# Antibody mutations against biotrophy-associated secreted protein 4

The target is biotrophy-associated secreted protein 4 from Pyricularia: MQLSFSAIAILLAFAVNHATADSHQNLVCVRTYPDNNSAENLEATRCACDWLKKNGKCDDCTIWENRLCHSDAKSLDGNEFEDACVRKCPNLGATGSSIPPA

The starting antibody Fv, numbered sequentially along each chain, is: VH: EVQLVQSGAEVKKPGESLRISCKGSGYDFTDYIITWVRQMPGKGLEWMGRIVPKYSLINYSPSFQGHVTISADKSISTAYLQWSSLKASDTAMYYCARIDLYSDPFADYWGQGTLVTVSS VL: DIQMTQSPSSLSASVGDRVTITCRASQSIDDFLNWYQQKPGKAPKLLIYAADTLQSGVPSRFSGSGSGTDFTLTISSLQPEDFATYYCQQVYNPENMTFGQGTKVEIK

Backbone model:
Amino acid sequence: MQLSFSAIAILLAFAVNHATADSHQNLVCVRTYPDNNSAENLEATRCACDWLKKNGKCDDCTIWENRLCHSDAKSLDGNEFEDACVRKCPNLGATGSSIPPA
Amino acid sequence: EVQLVQSGAEVKKPGESLRISCKGSGYDFTDYIITWVRQMPGKGLEWMGRIVPKYSLINYSPSFQGHVTISADKSISTAYLQWSSLKASDTAMYYCARIDLYSDPFADYWGQGTLVTVSS
Amino acid sequence: DIQMTQSPSSLSASVGDRVTITCRASQSIDDFLNWYQQKPGKAPKLLIYAADTLQSGVPSRFSGSGSGTDFTLTISSLQPEDFATYYCQQVYNPENMTFGQGTKVEIK
Repeated sequence: MQLSFSAIAILLAFAVNHATADSHQNLVCVRTYPDNNSAENLEATRCACDWLKKNGKCDDCTIWENRLCHSDAKSLDGNEFEDACVRKCPNLGATGSSIPPA
Repeated sequence: EVQLVQSGAEVKKPGESLRISCKGSGYDFTDYIITWVRQMPGKGLEWMGRIVPKYSLINYSPSFQGHVTISADKSISTAYLQWSSLKASDTAMYYCARIDLYSDPFADYWGQGTLVTVSS
Repeated sequence: DIQMTQSPSSLSASVGDRVTITCRASQSIDDFLNWYQQKPGKAPKLLIYAADTLQSGVPSRFSGSGSGTDFTLTISSLQPEDFATYYCQQVYNPENMTFGQGTKVEIK
């Protein structure tokens, strides 16, 4: 599968709140619009979280607050989660990922 | 075996309501998106909208927003397309198709189609 | 809205001919383009997805190419069962996956 050129270009050309390559407790998928505004994308977050759990990438991942993917073990890899938002769950409109505000 | 079986042909009058169905079998219904496609007589394919049953997410083509309702019942693996008031211009063949939620977007299986005829 | 324009609208060809159908998007859609074949009275059948990936069970005489805005479906040697209408579909926008208007391939 090839990544969408426009989705990748949007992520690279706009100030997208990237999850880092580090491990995280909490992550969300986001949709970033051409005007650099971003919104959390719950449906993509659910899909990415489920995908990572089903594929052995995050054994303890669950949806918290009906909003974010959470791992008590801090097992969410930022790159893998973002890949899941954009490439494993490509049908839900996410363009990237971010660390949600507390 | 994967199947999408649509409800039978309908003959209706303008102003009547209608709901047609698309029942999936042979796969986990909640792992898939259901899309609806219209084909008017002698015309091409038109994307109408989709539902992601797992998340109850529904999107409509701008051309169909407000004219049809898409829904699903996960407990019976069935998606629906519904009109509250049919028009003669709704005369068409209607297809459902599935798209894997977790992969490249393509419709690998299609229903057999439901012919809707709306005439006075 | 992403508009998809197919060319030609129809063509006549003989068995054995090389057939080329084009599809142009109104904006870049990367490789998010599918090709379908439809025969009268039948549901569409997927031929190609992701611009150039042949669906399982589709004969190798079908091929797809392109990226960005310009895409091509090629039938290298037309067979009697290939007389049909062909549609491209962009799937770049999952909220409105528009089709081209179709190309009818008829026997000459």

All structures here are computed, and every statement about binding is a prediction from a modeled interface, not a measurement.

## Light-chain leucine in place of Pro94 and isoleucine in place of Met97

With leucine at 94 and isoleucine at 97, both in CDR-L3, the antibody is predicted to bind better. Pro94 lies against Asn91 and Gly93 in a target loop, and leucine keeps only the Asn91 contact. Met97 grazes target Asn91, whereas isoleucine makes no lasting contact. These losses do not explain the gain, and neither mutation can be credited alone. Both enter the parent sequence.

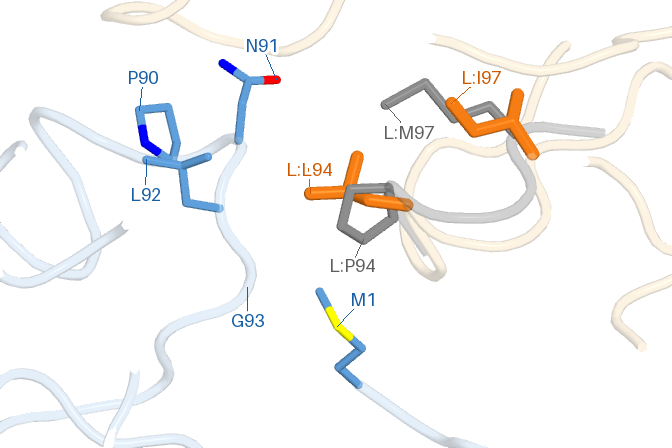
Light-chain leucine in place of Pro94 and isoleucine in place of Met97, overlaid on the new pose near target Pro90 to Gly93, with old side chains gray, new ones orange and target residues blue. The close-ups each come from a single predicted structure, whose polar contacts are dashed; some don't hold up in repeat predictions, and the text doesn't count them.

## Heavy-chain leucine in place of Val52

Leucine at this CDR-H2 position is predicted to bind far worse. Valine rests against target Leu92, and the variant cannot be placed reliably on the target. Both side chains are hydrophobic, so the longer one may fit poorly in the loop as it stands. Valine stays.

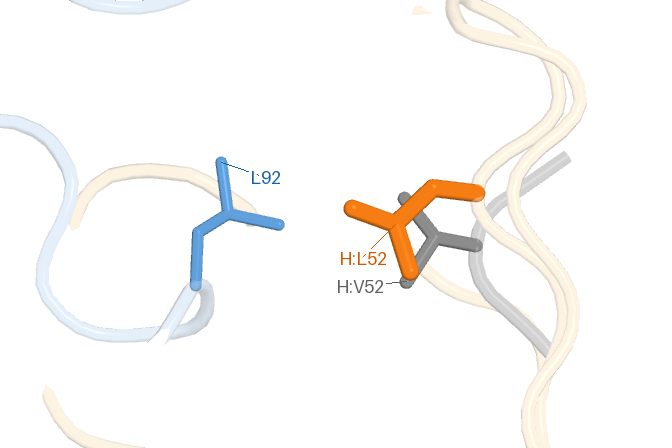
Heavy-chain leucine in place of Val52, beside target Leu92.

## Heavy-chain glutamate in place of Tyr102

Predicted binding is far worse with glutamate here in CDR-H3. The tyrosine covers target Cys47, in a helix, and Cys89, in a loop; the variant has no dependable pose. A carboxylate is probably a poor substitute for an aromatic ring on this nonpolar patch.

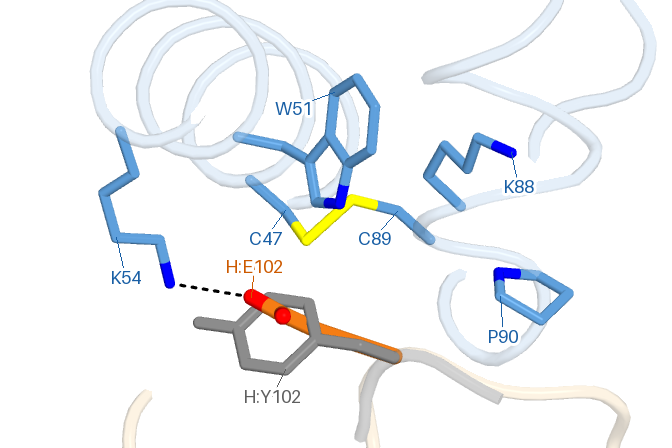
Heavy-chain glutamate in place of Tyr102, near target Cys47, Trp51 and Cys89.

## Heavy-chain glutamate in place of Asp100

Glutamate at 100, also in CDR-H3, is predicted to bind far worse. Asp100 hydrogen-bonds to target Asn91 through its own backbone, which glutamate could equally do, yet the modeled complex becomes uncertain. The aspartate side chain may help shape the antibody loop.

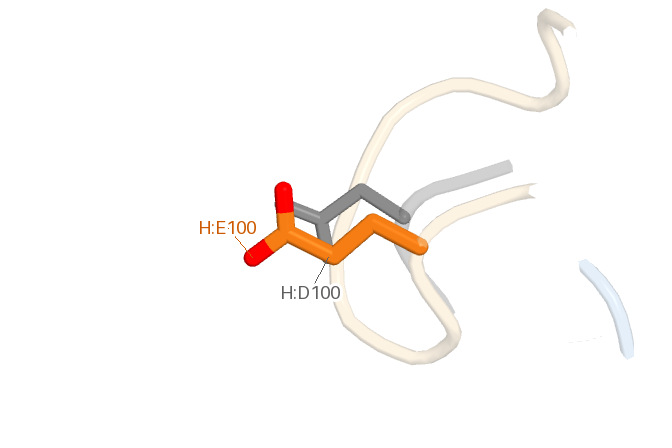
Heavy-chain glutamate in place of Asp100, with no target residue close enough to draw.

## Heavy-chain leucine in place of Val52 and light-chain aspartate in place of Glu95

Together these mutations are predicted to bind far worse, with no settled pose. In the parent sequence, Val52 meets target Leu92, while Glu95 of CDR-L3 forms a salt bridge with Arg31 on a target strand. Aspartate has less reach, but the leucine alone already does comparable harm, so we learn little about position 95.

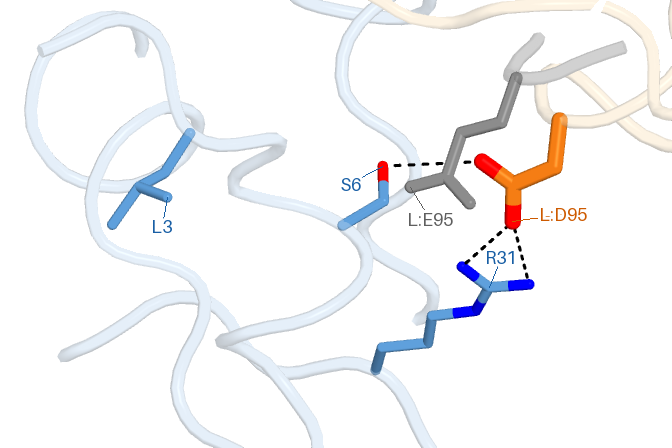
Light-chain aspartate in place of Glu95, near target Leu3, Ser6 and Arg31.

## Heavy-chain serine in place of Asp100

The serine variant is predicted to bind far worse. The backbone bond to target Asn91 can no longer be assessed, because the docking is unreliable. Since neither a longer acid nor a small polar residue substitutes, aspartate's length and charge may both matter.

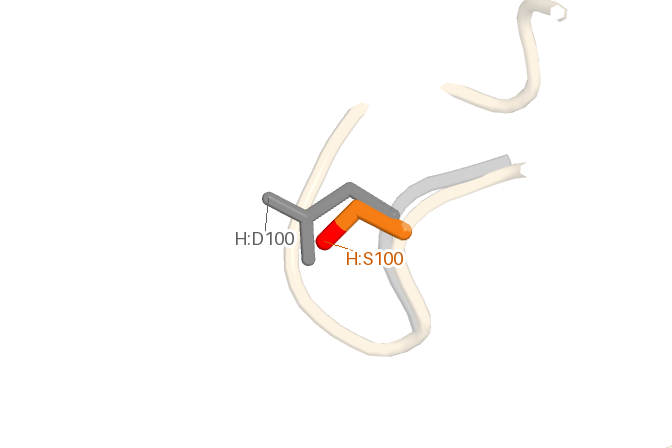
Heavy-chain serine in place of Asp100, with no target residue within drawing range.

## Heavy-chain tyrosine in place of Arg50 and leucine in place of Asp100

This pair is predicted to bind far worse. Arg50 of CDR-H2 hydrogen-bonds to the backbone of target Asn91, the residue Asp100 also engages, and the variant finds no convincing orientation. Tyrosine lacks arginine's flexible reach, but the accompanying loss of Asp100 could account for the whole result.

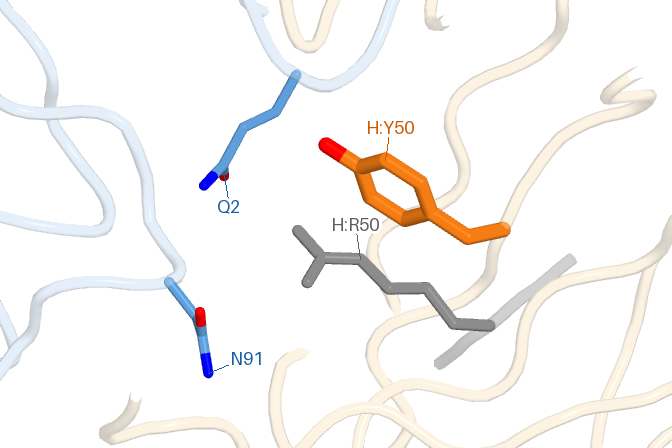
Heavy-chain tyrosine in place of Arg50, near target Gln2 and Asn91.

## Heavy-chain glycine in place of Asp100 and light-chain glycine in place of Glu95

With both glycines, predicted binding is far worse and the pose is unresolved. Glycine cannot reproduce Glu95's salt bridge to target Arg31, and at 100 it may loosen the backbone that bonds to target Asn91. The two effects cannot be separated.

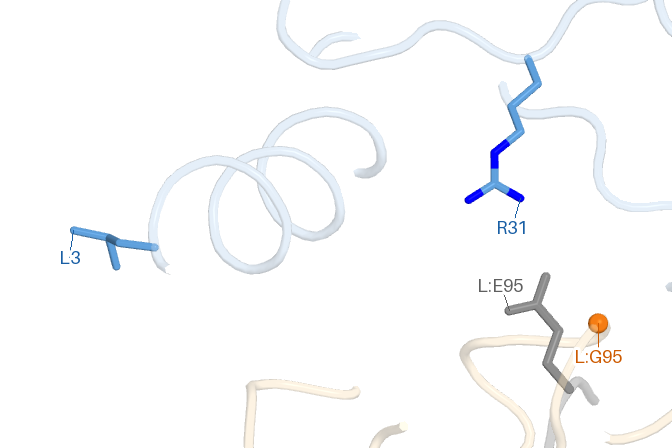
Light-chain glycine in place of Glu95, near target Leu3 and Arg31.

## Heavy-chain asparagine in place of Tyr55

Asparagine at this CDR-H2 position is predicted to bind far worse. Tyr55 lies across Glu43, Arg46 and Cys47 on the target helix, touches target Leu92, and hydrogen-bonds to the Cys47 backbone. The variant has no trustworthy pose, probably because a short amide cannot span that surface.

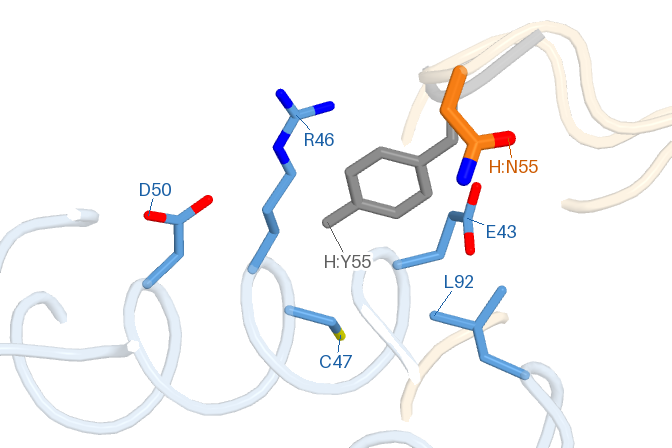
Heavy-chain asparagine in place of Tyr55, overlaid on the parent's pose near target Glu43, Arg46, Cys47 and Leu92.

## Heavy-chain phenylalanine in place of Tyr55

Phenylalanine is predicted to bind worse, though less drastically than asparagine. Its ring keeps the contacts with target Glu43, Arg46, Cys47 and Leu92, but the hydrogen bond to Cys47 disappears. This suggests that the ring seats the antibody and the hydroxyl adds a useful polar anchor. Tyrosine stays.

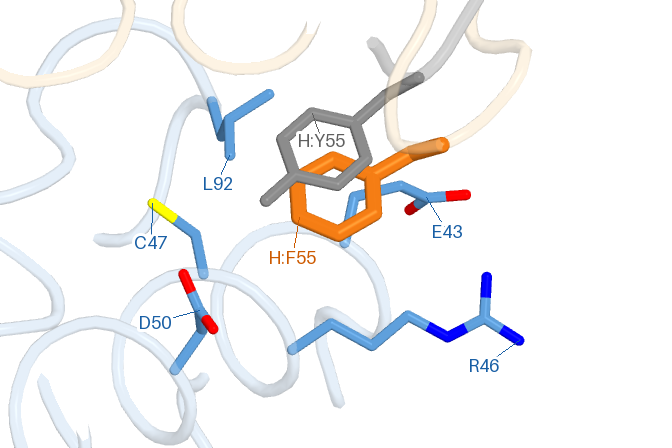
Heavy-chain phenylalanine in place of Tyr55, near target Glu43, Arg46, Cys47 and Leu92.

## Heavy-chain methionine in place of Ile99

Methionine at the base of CDR-H3 is predicted to bind far worse, leaving the docking uncertain. Ile99 only brushes target Asn91, too little to explain the drop. Its branched side chain may instead support the loop.

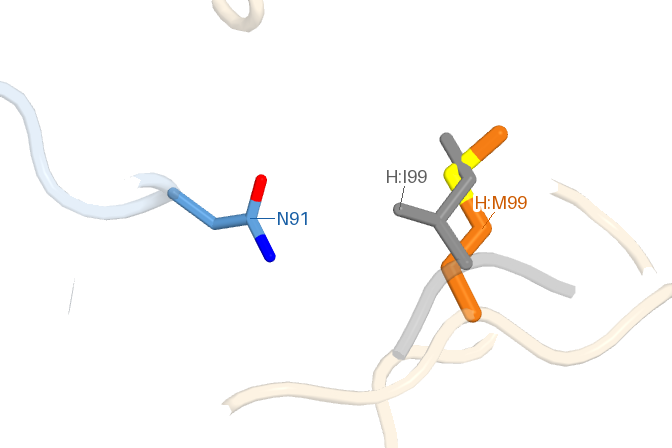
Heavy-chain methionine in place of Ile99, beside target Asn91.

## Heavy-chain tryptophan in place of Tyr55 and light-chain methionine in place of Tyr92

Replacing both tyrosines gives far worse predicted binding and no reliable complex. Tryptophan is bulkier and lacks the hydroxyl, so it may not fit Tyr55's site on the target helix. Tyr92 of CDR-L3 has no persistent target contact, but its replacement could contribute indirectly.

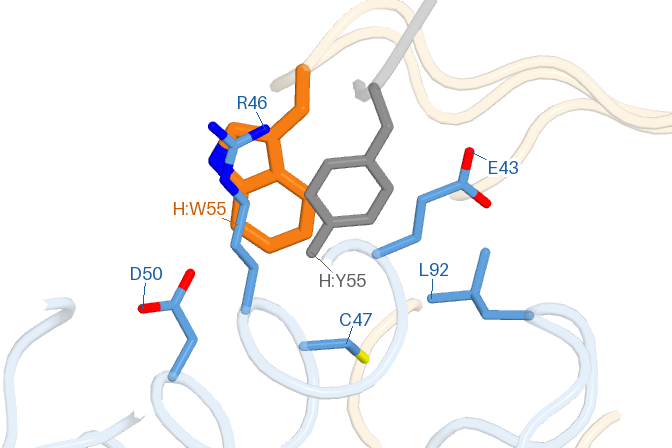
Heavy-chain tryptophan in place of Tyr55, near target Glu43, Arg46, Cys47 and Leu92.

## Heavy-chain lysine in place of Tyr55 and glutamine in place of Asp100

This combination is predicted to bind far worse, with no well-defined pose. Lysine might complement target Glu43 or Asp50, but offers no ring to lay against the helix. Glutamine alters the residue whose backbone holds target Asn91. Either could be responsible.

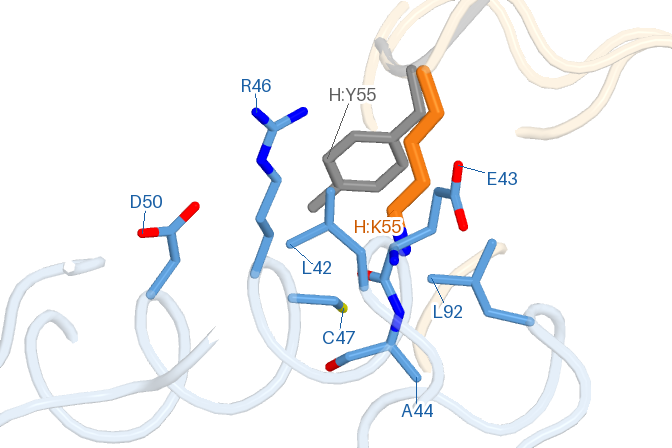
Heavy-chain lysine in place of Tyr55, overlaid on the parent's pose near target Glu43, Arg46, Cys47 and Asp50.

## Heavy-chain aspartate in place of Pro53

With aspartate at 53 in CDR-H2, the antibody is predicted to bind better. Neither residue makes sustained contact with the target, so the contacts offer no explanation. Removing proline's backbone constraint may let the loop carrying Tyr55 settle differently. Asp53 joins the parent sequence.

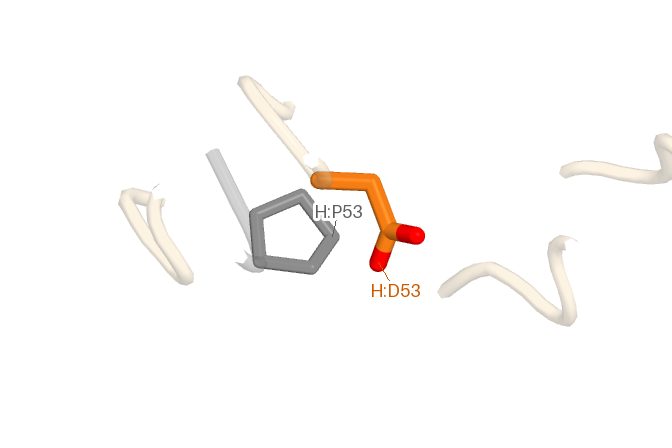
Heavy-chain aspartate in place of Pro53, with no target residue near enough to show.

## Light-chain valine in place of Tyr92 and threonine in place of Glu95

These CDR-L3 mutations are predicted to bind far worse, and the pose becomes doubtful. Threonine lacks the charge that pairs Glu95 with target Arg31, a plausible cause. Tyr92 has no regular target contact, though valine could still disturb the loop.

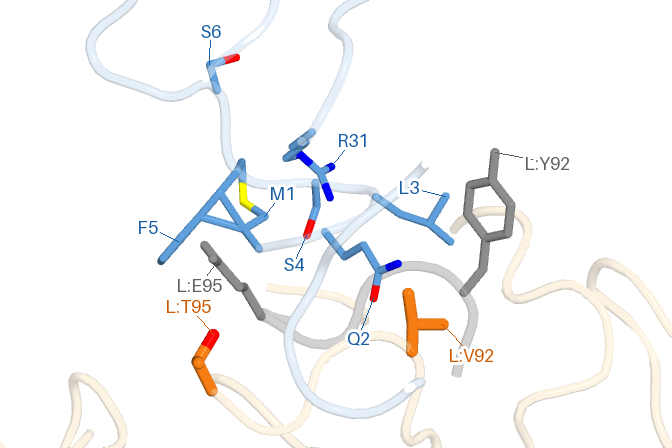
Light-chain valine in place of Tyr92 and threonine in place of Glu95, near target Met1 to Ser6 and Arg31.

## Heavy-chain leucine in place of Val52, alongside Asp53

Leucine at 52 is now predicted to bind better. It touches target Leu92 more lightly than valine does, but heavy-chain Tyr55 gains a hydrogen bond to target Asp50, and heavy-chain Leu101 gains contact with target Cys47. The only difference from the earlier single leucine variant is Asp53, which suggests that the loop accommodates leucine once the neighboring proline is gone. Leu52 is carried forward.

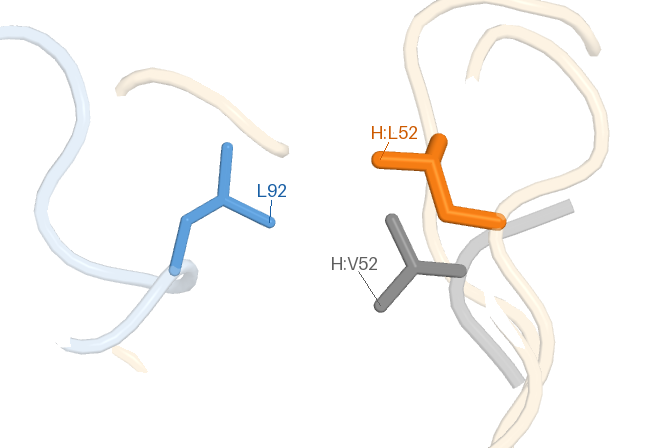
Heavy-chain leucine in place of Val52, shown with target Leu92.

## Heavy-chain tyrosine in place of Pro105

Tyrosine at this CDR-H3 position is predicted to bind far worse, without a credible docking. Pro105 makes only glancing contact with target Asn91, so the cause may be indirect: the loop may need proline's rigidity or lack room for tyrosine.

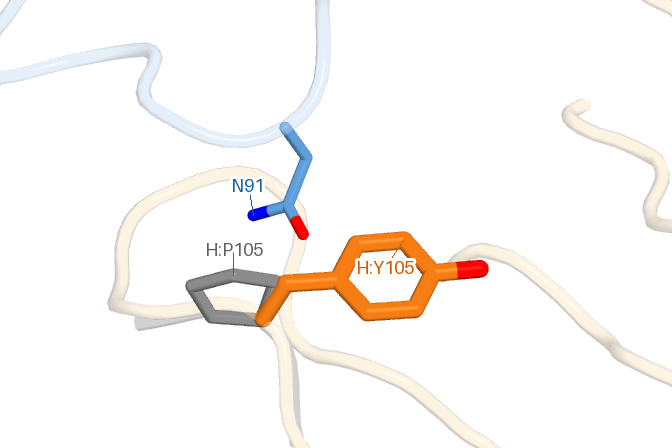
Heavy-chain tyrosine in place of Pro105, overlaid on the parent's pose beside target Asn91.

## Heavy-chain threonine in place of Tyr55 and of Leu101

Predicted binding is far worse with both threonines, and no pose is dependable. Tyr55 and Leu101 each cover target Cys47 and Leu92; Tyr55 also bonds to target Asp50, and the Leu101 backbone to target Asn91. Threonines are probably too short and polar to cover this patch, though their separate costs are unknown.

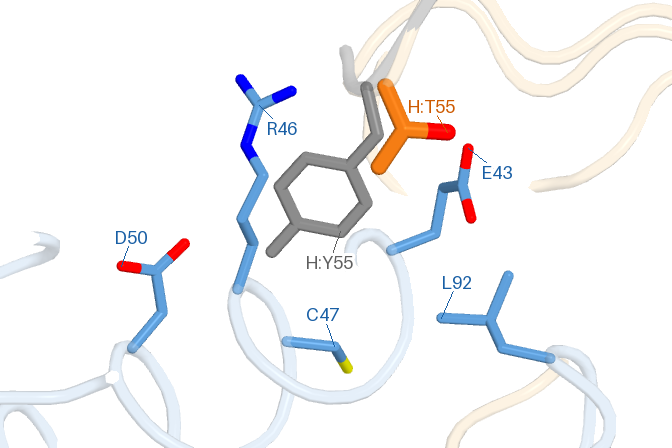
Heavy-chain threonine in place of Tyr55, overlaid on the parent's pose near target Arg46, Cys47, Asp50 and Leu92.

## What the target wants from a binder

The best design carries heavy-chain Leu52 and Asp53 with light-chain Leu94 and Ile97. It is predicted to bind far better than the starting antibody, and its modeled interface is moderately confident.

Its sequence is: VH: EVQLVQSGAEVKKPGESLRISCKGSGYDFTDYIITWVRQMPGKGLEWMGRILDKYSLINYSPSFQGHVTISADKSISTAYLQWSSLKASDTAMYYCARIDLYSDPFADYWGQGTLVTVSS VL: DIQMTQSPSSLSASVGDRVTITCRASQSIDDFLNWYQQKPGKAPKLLIYAADTLQSGVPSRFSGSGSGTDFTLTISSLQPEDFATYYCQQVYNLENITFGQGTKVEIK

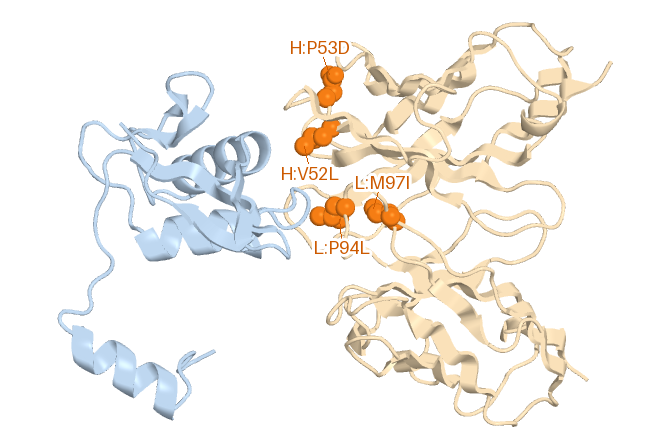
The final complex, with the target pale blue, the antibody pale orange and side chains differing from the start as orange spheres.

The predictions favor a binder that surrounds target Asn91. Heavy-chain Arg50 bonds to its backbone, the backbones of heavy-chain Asp100, Leu101 and Ser103 supply further hydrogen bonds, and heavy-chain Ile33 and light-chain Leu94 flank it.

On the adjoining surface they favor aromatic and hydrophobic side chains from the heavy chain: Tyr55, hydroxyl included, along the helix from Glu43 to Asp50; Leu101 against Cys47 and Leu92; and Tyr102 over Cys47, Trp51 and Cys89. Light-chain Glu95 supplies an acid for target Arg31, although no variant tests it alone.

The models argue against replacing either heavy-chain tyrosine with a short or charged residue, and against disturbing Ile99, Asp100 or Pro105, which may shape CDR-H3. The predicted gains come from positions with little or peripheral target contact, and they can depend on context: heavy-chain Leu52 is favored beside Asp53 but not beside Pro53.